The target is an ArsR family transcriptional regulator from Actinomycetes, or possibly one domain of it: MSASAGLSPAATRDTQDLAKVLRVIADPVRLQLIALLADAPDQEACVCDLVEGTGLTQPTISHHLKKIHEVGLLDRERRGVWVYYRLRDGAMDAVAQQFSALGRPGA

The starting antibody Fv, numbered sequentially along each chain: VH: QVQLQQPGTDLVKPGASVKLSCKASGYTDDDYQIHWVKQRPGQGLEWIGNIYPDDGETNQNEKFKNKATLTVDKSSSTAYMHLSSLTSEDSAVYYCAILDPVLTYWGQGTTLTVSS VL: DIVMTQSQKFMSTSVGDRVSVTCKASQNIEKLLAWYQQKPGQSPKALIYSAKKRRSGVPDRFTGSGSGTDFTLTISDVQSEDLTEYFCEQLPILPLTFGGGTKLEIK

Computed backbone of the complex, before any changes:
């Protein structure tokens, strides 16, 4: 795939992907859930623990976690009767690096 | 409003099979689970197993592995439990319930009587 | 399997009393315990999750305590509607297991 002169398709795709992630995490509840996961042992928790920690309903928490998972920030696994979500290693760092790079032309 | 609808009673003969139903409505989590619990008169509660309606995955108590089979009809939001080779020990109330985050929403139970 | 033991099948009490129902797990389950109330002819009702957290709409007179292997449901100022049966349950470890139940009776 040849890019046209002056712009590359990879740069355009990177901003679209980043915007999708930012739209998902631009939510106080979702940021709270990410923070709770980051502070948890092994950066993981079950939905059950997050119900306890937030006081929100299980459907509400499950909805938010699925949105965060869909943009690639979490891993998800059923263990027994509970679903565990884990913050993927380096996922938030990658978002932060992409965001910082927007303010810095290639130097 | 979350509701789990179960038939109230069923009377069957020893050696037969029965299929108990549990129709769920009003719960919005795509990953919800239907749990099945047995209660004999004067005895405690026994967990039989669960099923995820979205993909049909199950976990079952090994005690019931050869007795109960859990299935789901996703289009009607109805879970089923098939009980085979019925004996008098299978006479009980059978509940379905949704986990949130514990067994929170319960059906009214189906009273199964196995009588010769 | 994790065995949940409620050592007293029946307990006698009076309206206005304070009563404690006990539950012992065969292994450490941390705080992963629920309490249920069951009135005759009705399905169980969840009272307590995470050993100590009251479900919405459960009166303040119901208090859960304990962690590890020894758990207690305390009912202060017992009301006539409280004279029914109580079960503990461990989750999420498969298979889910219940205590044998404790029935509170009028003295």
């Amino acid at each position: 795939m040849s890019a046209s002169a002056g712009l590359s398709p990879a740069a355009t795709r990177d901003t679209q992907d980043l915007a999708k992630v930012l739209r998902v995490i631009a939510d106080p509840v979702r940021l709270q859930l990410i923070a709770l996961l980051a502070d948890a042992p092994d950066q993981e928790a079950c939905v059950c623990d997050l119900v306890e920690g937030t006081g929100l309903t299980q459907p509400t928490i499950s909805h938010h976690l699925k949105k965060i998972h869909e943009v690639g920030l979490l891993d998800r696994e059923r263990r027994g009767v509970w679903v565990y979500y884990r913050l993927r290693d380096g996922a938030m760092d990658a978002v932060a690096q992409q965001f910082s790079a927007l303010g810095r032309p290639g130097a | 409003q979350v509701q789990l609808q179960q038939p109230g009673t069923d009377l069957v003969k020893p050696g037969a099979s029965v299929k108990l139903s549990c129709k769920a409505s009003g719960y919005t989590d795509d990953d919800y689970q239907i749990h099945w619990v047995k209660q004999r008169p004067g005895q405690g509660l026994e967990w039989i197993g669960n099923i995820y309606p979205d993909d049909g995955e199950t976990n079952q108590n090994e005690k019931f592995k050869n007795k109960a089979t859990l299935t789901v009809d996703k289009s009607s939001s109805t879970a089923y439990m098939h009980l085979s080779s019925l004996t008098s020990e299978d006479s009980a109330v059978y509940y379905c319930a949704i986990l949130d985050p514990v067994l929170t929403y319960w059906g009214q139970g189906t009273t199964l009587t196995v009588s010769s | 399997d994790i065995v949940m033991t409620q050592s007293q099948k029946f307990m006698s009490t009076s309206v206005g009393d304070r009563v404690s129902v006990t539950c012992k797990a065969s292994q450490n389950i941390e705080k992963l315990l629920a309490w249920y109330q069951q009135k005759p002819g009705q399905s169980p009702k969840a009272l307590i999750y995470s050993a100590k957290k009251r479900r919405s709409g459960v009166p303040d007179r119901f208090t859960g305590s304990g962690s590890g292997t020894d758990f207690t449901l305390t009912i202060s100022d017992v009301q006539s509607e409280d004279l029914t049966e109580y079960f503990c349950e461990q989750l999420p470890i498969l298979p889910l297991t219940f205590g044998g139940g404790t029935k509170l009776e009028i003295k």

Every structure and binding outcome here is a computed prediction, not a laboratory measurement.

Heavy H35 in CDR-H1 rests against the target's V81, and light P92 in CDR-L3 against its W82. What do heavy H35->G and light P92->I together do to affinity?

Prediction: They lower it sharply, and no reliable pose emerges. Glycine may leave a gap beside V81 while isoleucine crowds W82, but this candidate cannot separate the two effects.

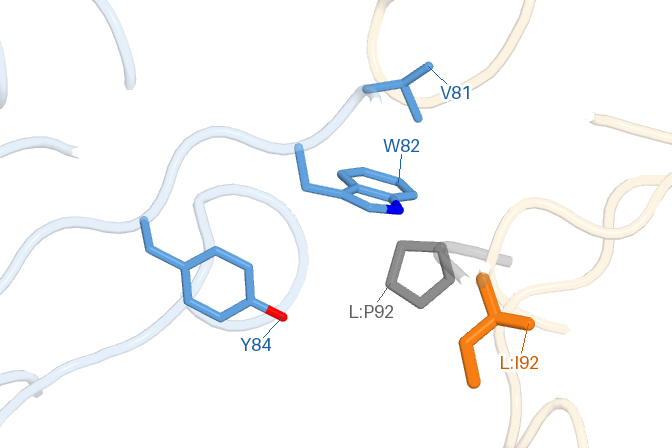
Light P92->I near target V81, W82 and Y84, with the old side chain gray, the new one orange and the target blue. Throughout, dashed lines are the polar contacts of just the one model drawn; a bond that most other predictions lack is treated as absent in the text.

Heavy D29 in CDR-H1 touches the target's P59 and hydrogen bonds to S62. Should heavy D29->A bind worse than the parent sequence?

Prediction: No, about the same. Alanine still meets P59, so the hydrogen bond seems dispensable in this setting. The mutation is not kept.

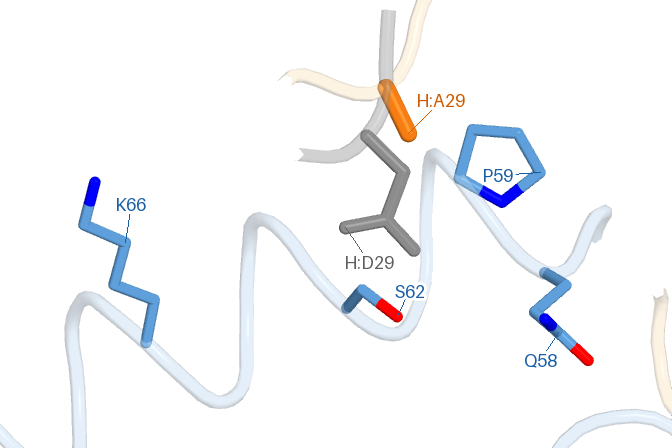
Heavy D29->A near target Q58, P59, S62 and K66.

Light L94 in CDR-L3 lies against G80 in a target loop. Would light L94->E compromise the binder's hold?

Prediction: Yes, severely, leaving the pose uncertain. A glycine offers no charged partner, so burying a carboxylate against it probably costs hydration for little return.

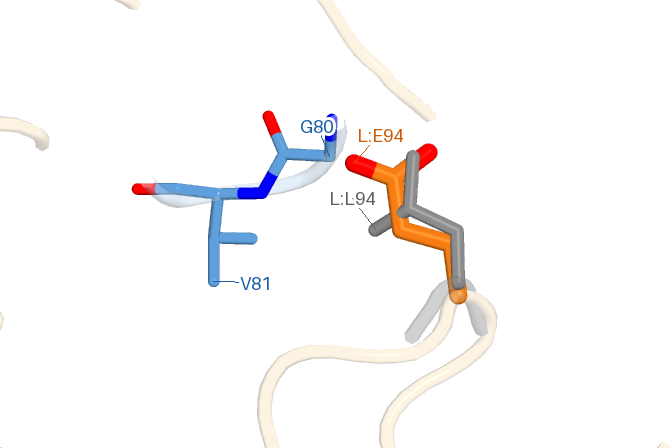
Light L94->E, laid onto the parent's pose, near target G80 and V81.

Light P92 sits against the target's W82. Is binding preserved, improved or reduced by light P92->I alone?

Prediction: Reduced, with no dependable pose. A branched, greasy side chain may fit poorly here. The earlier pair fared worse still, suggesting that heavy H35->G adds a cost of its own.

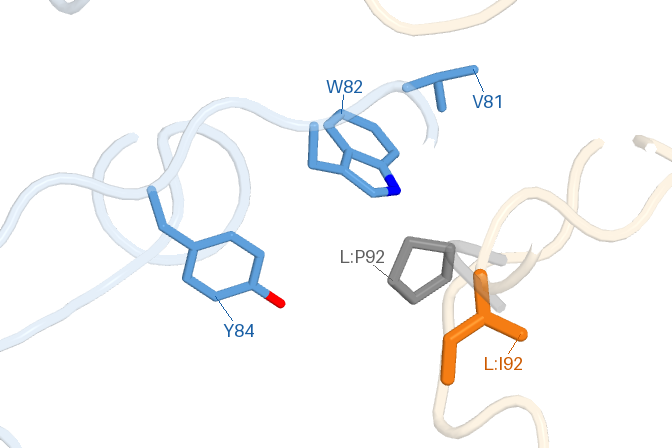
Light P92->I near target V81, W82 and Y84.

Light L32 in CDR-L1 also leans on the target's W82. What does light L32->R do to affinity?

Prediction: It raises it. Arginine keeps the W82 contact and forms a salt bridge with the target's D49, while light Y49 and light S50 meet the target's V51 and E52. Its long stem and positive tip seem well suited to an aromatic ring bordered by an acidic helix. This candidate becomes the parent sequence.

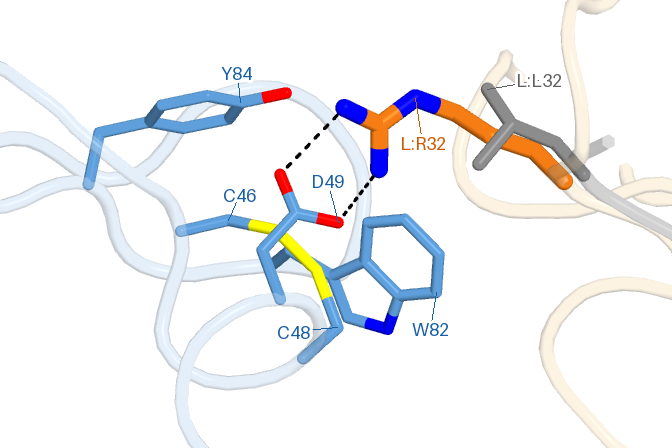
Light L32->R near target C48, D49, W82 and Y84.

In CDR-H1, heavy Y27 hydrogen bonds to the target's Q58 and heavy D29 to its S62, and both touch P59. Should heavy Y27->P with heavy D29->N bind worse than the parent sequence?

Prediction: Yes, far worse, and the complex cannot be placed with confidence. Proline removes the aromatic ring and restricts the backbone, which may distort the loop, though asparagine could share the blame.

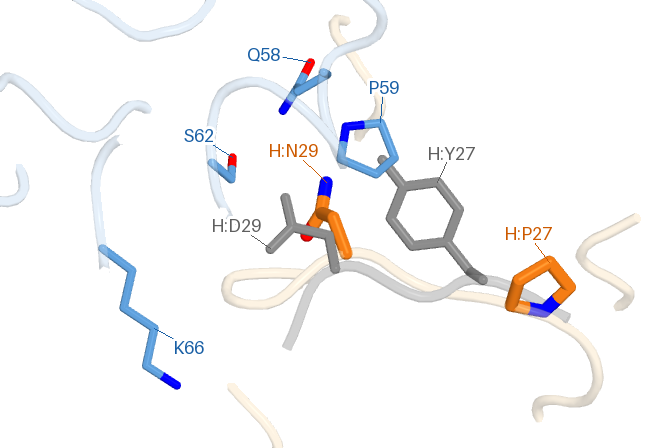
Heavy Y27->P and heavy D29->N near target Q58, P59, S62 and K66.

In the parent sequence, light P92 touches the target's W82 and makes a backbone-to-backbone hydrogen bond with V81. Would light P92->D compromise the hold?

Prediction: Unlikely; the hold tightens. Aspartate only grazes W82, but light L91 gains a backbone hydrogen bond to it, heavy L99 packs against it, and light R32 hydrogen bonds to the target's Y84. A polar replacement for proline may let the neighbors settle in a way isoleucine does not. The mutation joins the parent sequence.

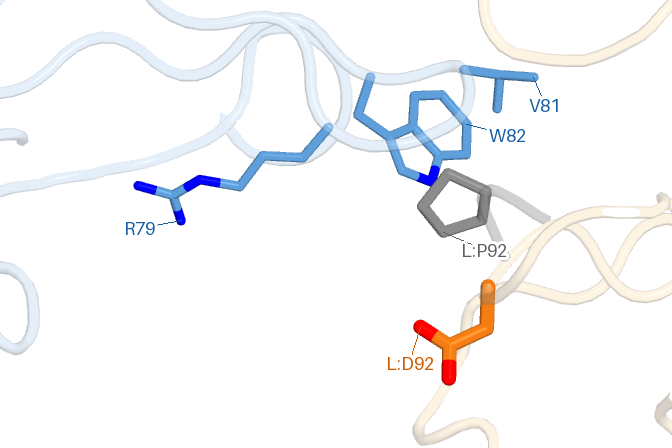
Light P92->D near target R79, V81 and W82.

Heavy P101 in CDR-H3 now just brushes the target's V51, Q58 and W82. Is binding preserved, improved or reduced by heavy P101->D?

Prediction: Preserved. Aspartate makes similarly faint contacts. Heavy L99 loses its backbone hydrogen bond to the target's Q58, while light K53 gains a salt bridge with E52, so the shifts may cancel. Proline stays.

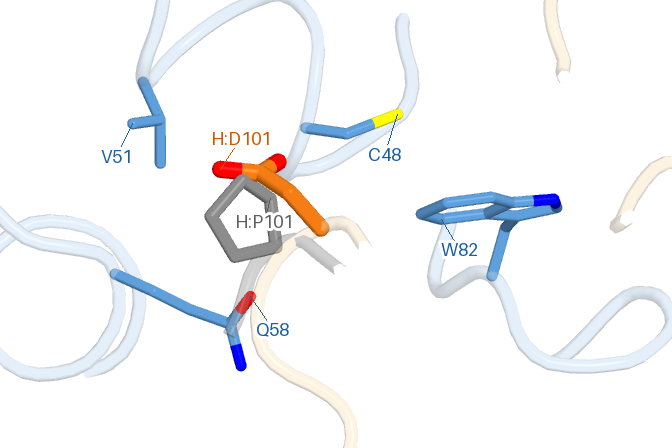
Heavy P101->D near target C48, V51, Q58 and W82.

Heavy D29 contacts the target's P59 and S62, and heavy Y52 in CDR-H2 lies along its R78. What do heavy D29->W and heavy Y52->E do to affinity?

Prediction: They lower it greatly, with no trustworthy pose. Tryptophan may be too large beside the helix, and glutamate, though opposite in charge to R78, gives up a flat packing surface. Either could be responsible.

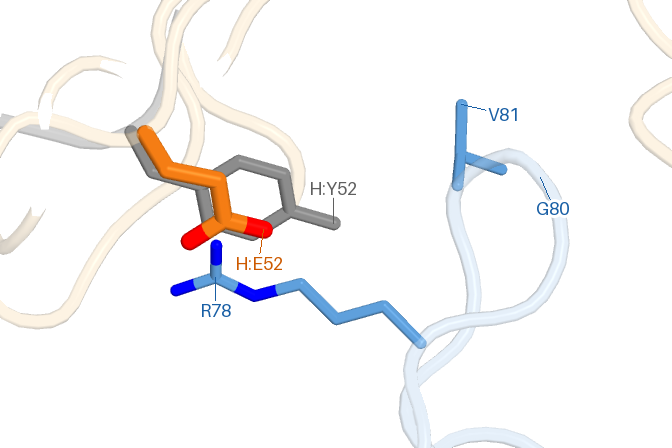
Heavy Y52->E, laid onto the parent's pose, near target R78, G80 and V81.

Light S50 in CDR-L2 touches the target's E52, and heavy D29 still meets P59 and S62. Should heavy D29->S with light S50->F bind worse than the parent sequence?

Prediction: No, about the same. Serine retains only P59, and phenylalanine reaches the target's C48 and W82. Heavy L99 loses its own W82 contact, so the added packing may be merely a trade. Neither mutation is kept.

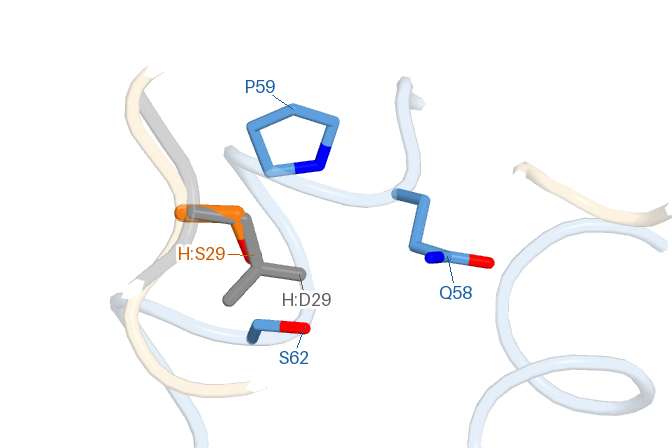
Heavy D29->S near target Q58, P59 and S62.

Heavy D55 in CDR-H2 forms a salt bridge with the target's R78. Would heavy D55->S compromise the hold?

Prediction: Yes, likely. Serine finds no lasting partner, and heavy H35 slips off the target's V81. The lost charge pair plausibly matters here because nothing replaces it at R78.

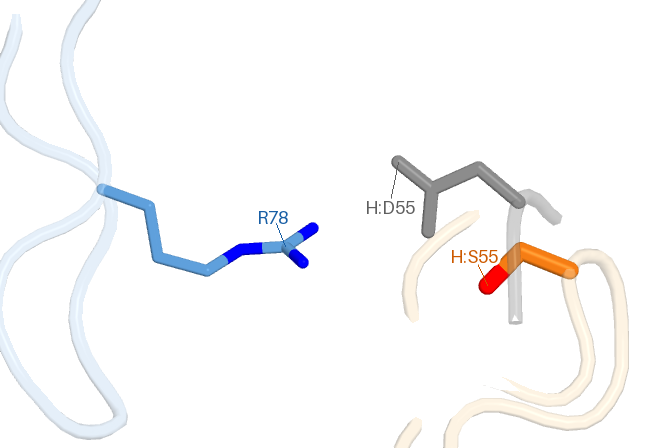
Heavy D55->S near target R78.

Heavy Y52 lies along the target's R78, while light D92 scarcely reaches W82. Is binding preserved, improved or reduced by heavy Y52->W with light D92->R?

Prediction: Improved. Tryptophan spans the target's R78, V81 and V83, while the arginine remains only faintly in touch with W82. Heavy N50 now meets V81, and heavy D29 gains a salt bridge with the target's K66. The broader ring is an appealing explanation, but neither mutation is tested alone. Both enter the parent sequence.

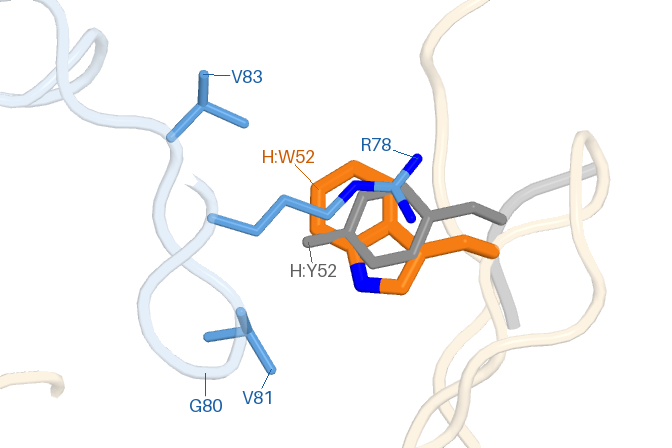
Heavy Y52->W near target R78, G80, V81 and V83.

In this parent sequence, heavy P101 nestles against the target's C48 and V51. What does heavy P101->D do to affinity now?

Prediction: It lowers it. Aspartate only skims those residues, and heavy W52 loses the target's V83. Proline was barely engaged when this swap was neutral; now it appears to have nonpolar packing to lose.

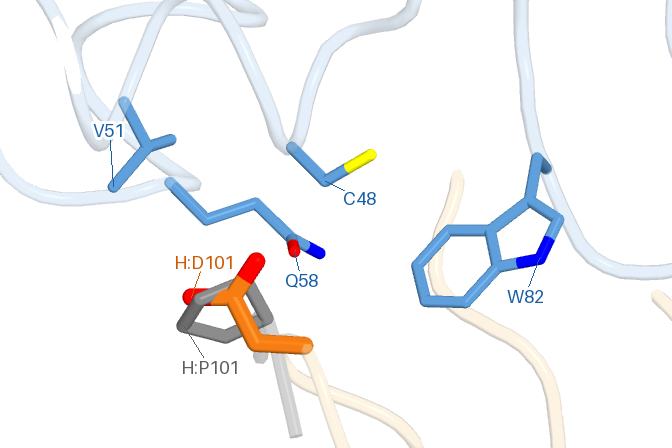
Heavy P101->D near target C48, V51, Q58 and W82.

Heavy D55 still pairs with the target's R78. Should heavy D55->G bind worse than the parent sequence?

Prediction: No, about the same. The salt bridge goes, but heavy D54 gains a backbone hydrogen bond with R78. Glycine's flexibility may allow a compensation that serine does not, although the parent has also changed since that candidate. Aspartate stays.

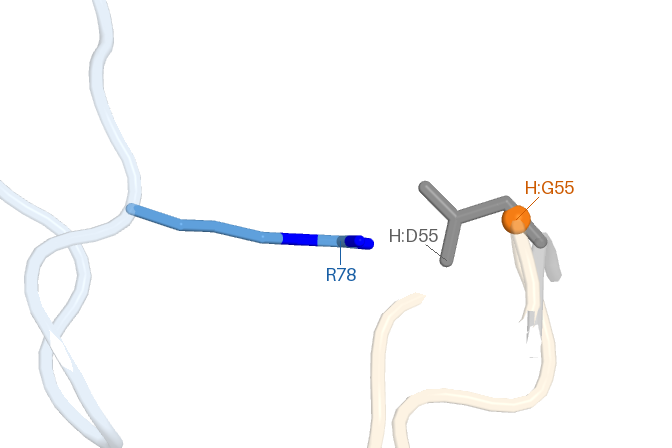
Heavy D55->G near target R78.

Heavy D29 now has a salt bridge with the target's K66 alongside its P59 and S62 contacts. Would heavy D29->A compromise the hold?

Prediction: Yes, likely. Alanine keeps only P59, and heavy D31 also loses touch with K66. This mutation was harmless before the salt bridge formed, which suggests that the charge has become useful.

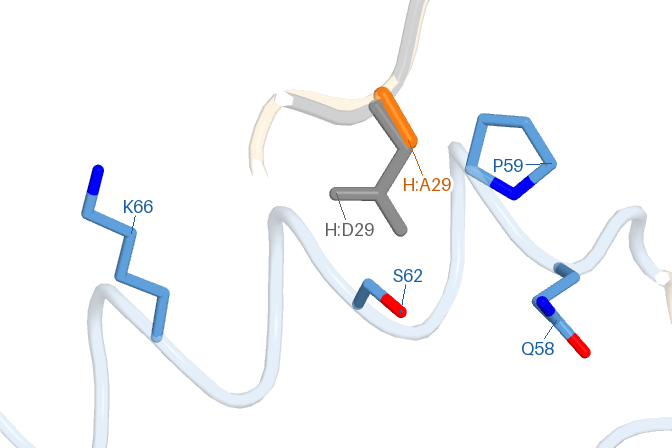
Heavy D29->A near target Q58, P59, S62 and K66.

Heavy V102 in CDR-H3 has no consistent target contact, and light R92 only grazes the target's W82. Is binding preserved, improved or reduced by heavy V102->G with light R92->D?

Prediction: Reduced. Neither position changes its direct contacts, so these don't explain the result. Farther away, heavy D29 and heavy D31 lose the target's K66, hinting at a shifted pose that either mutation could cause.

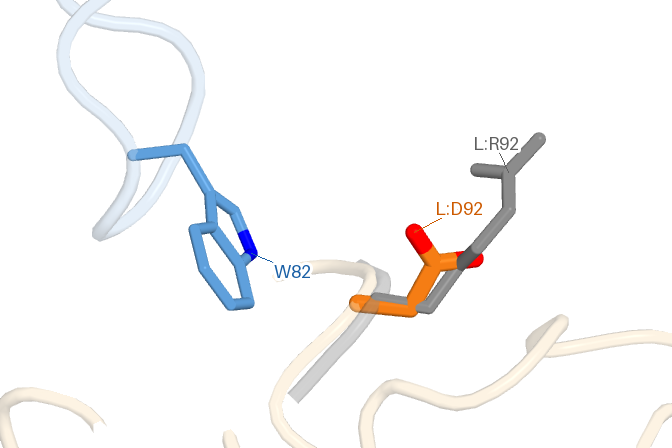
Light R92->D near target W82, with the parent laid onto the new pose.

The best design carries heavy Y52->W, light L32->R and light P92->R, the last reached by way of aspartate. It is predicted to bind far better than the starting antibody, with a confidently modelled interface.

Its sequence: VH: QVQLQQPGTDLVKPGASVKLSCKASGYTDDDYQIHWVKQRPGQGLEWIGNIWPDDGETNQNEKFKNKATLTVDKSSSTAYMHLSSLTSEDSAVYYCAILDPVLTYWGQGTTLTVSS VL: DIVMTQSQKFMSTSVGDRVSVTCKASQNIEKRLAWYQQKPGQSPKALIYSAKKRRSGVPDRFTGSGSGTDFTLTISDVQSEDLTEYFCEQLRILPLTFGGGTKLEIK

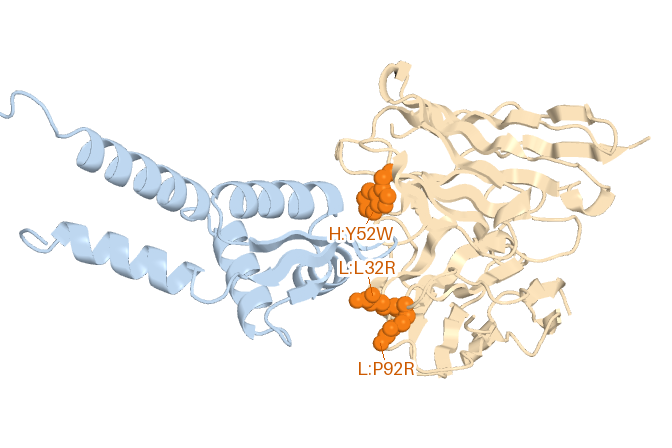
The final complex, with the target pale blue, the binder pale orange and the side chains that differ from the start as orange spheres.

The predictions favor a binder that surrounds the target's G80, V81 and W82 with uncharged packing, from heavy H35, heavy L99, light L94 and light L96. Beside these, they favor a broad aromatic at heavy 52 to cover the target's R78, V81 and V83, though tryptophan's benefit is seen only together with light R92. Heavy P101 supplies a compact nonpolar surface for the target's C48 and V51.

Around that center, the models favor complementary charges. The target's acidic helix suits arginine at light 32, which reaches D49, and lysine at light 31, which pairs with E52. The target's basic K66, R76 and R78 suit the acidic heavy D29, D30, D31, D54, D55 and E57, although an individual charge can be dispensable depending on its neighbors. Light 92 seems to act indirectly, and accepts either charge in designs predicted to improve.

The predictions argue against glutamate at light 94, isoleucine at light 92 and serine at heavy 55, and against giving up heavy D29 or heavy P101 once they are well engaged. Glycine at heavy 35 or 102, proline at heavy 27, asparagine or tryptophan at heavy 29 and glutamate at heavy 52 also deserve caution, though each appears only as half of a pair predicted to weaken binding.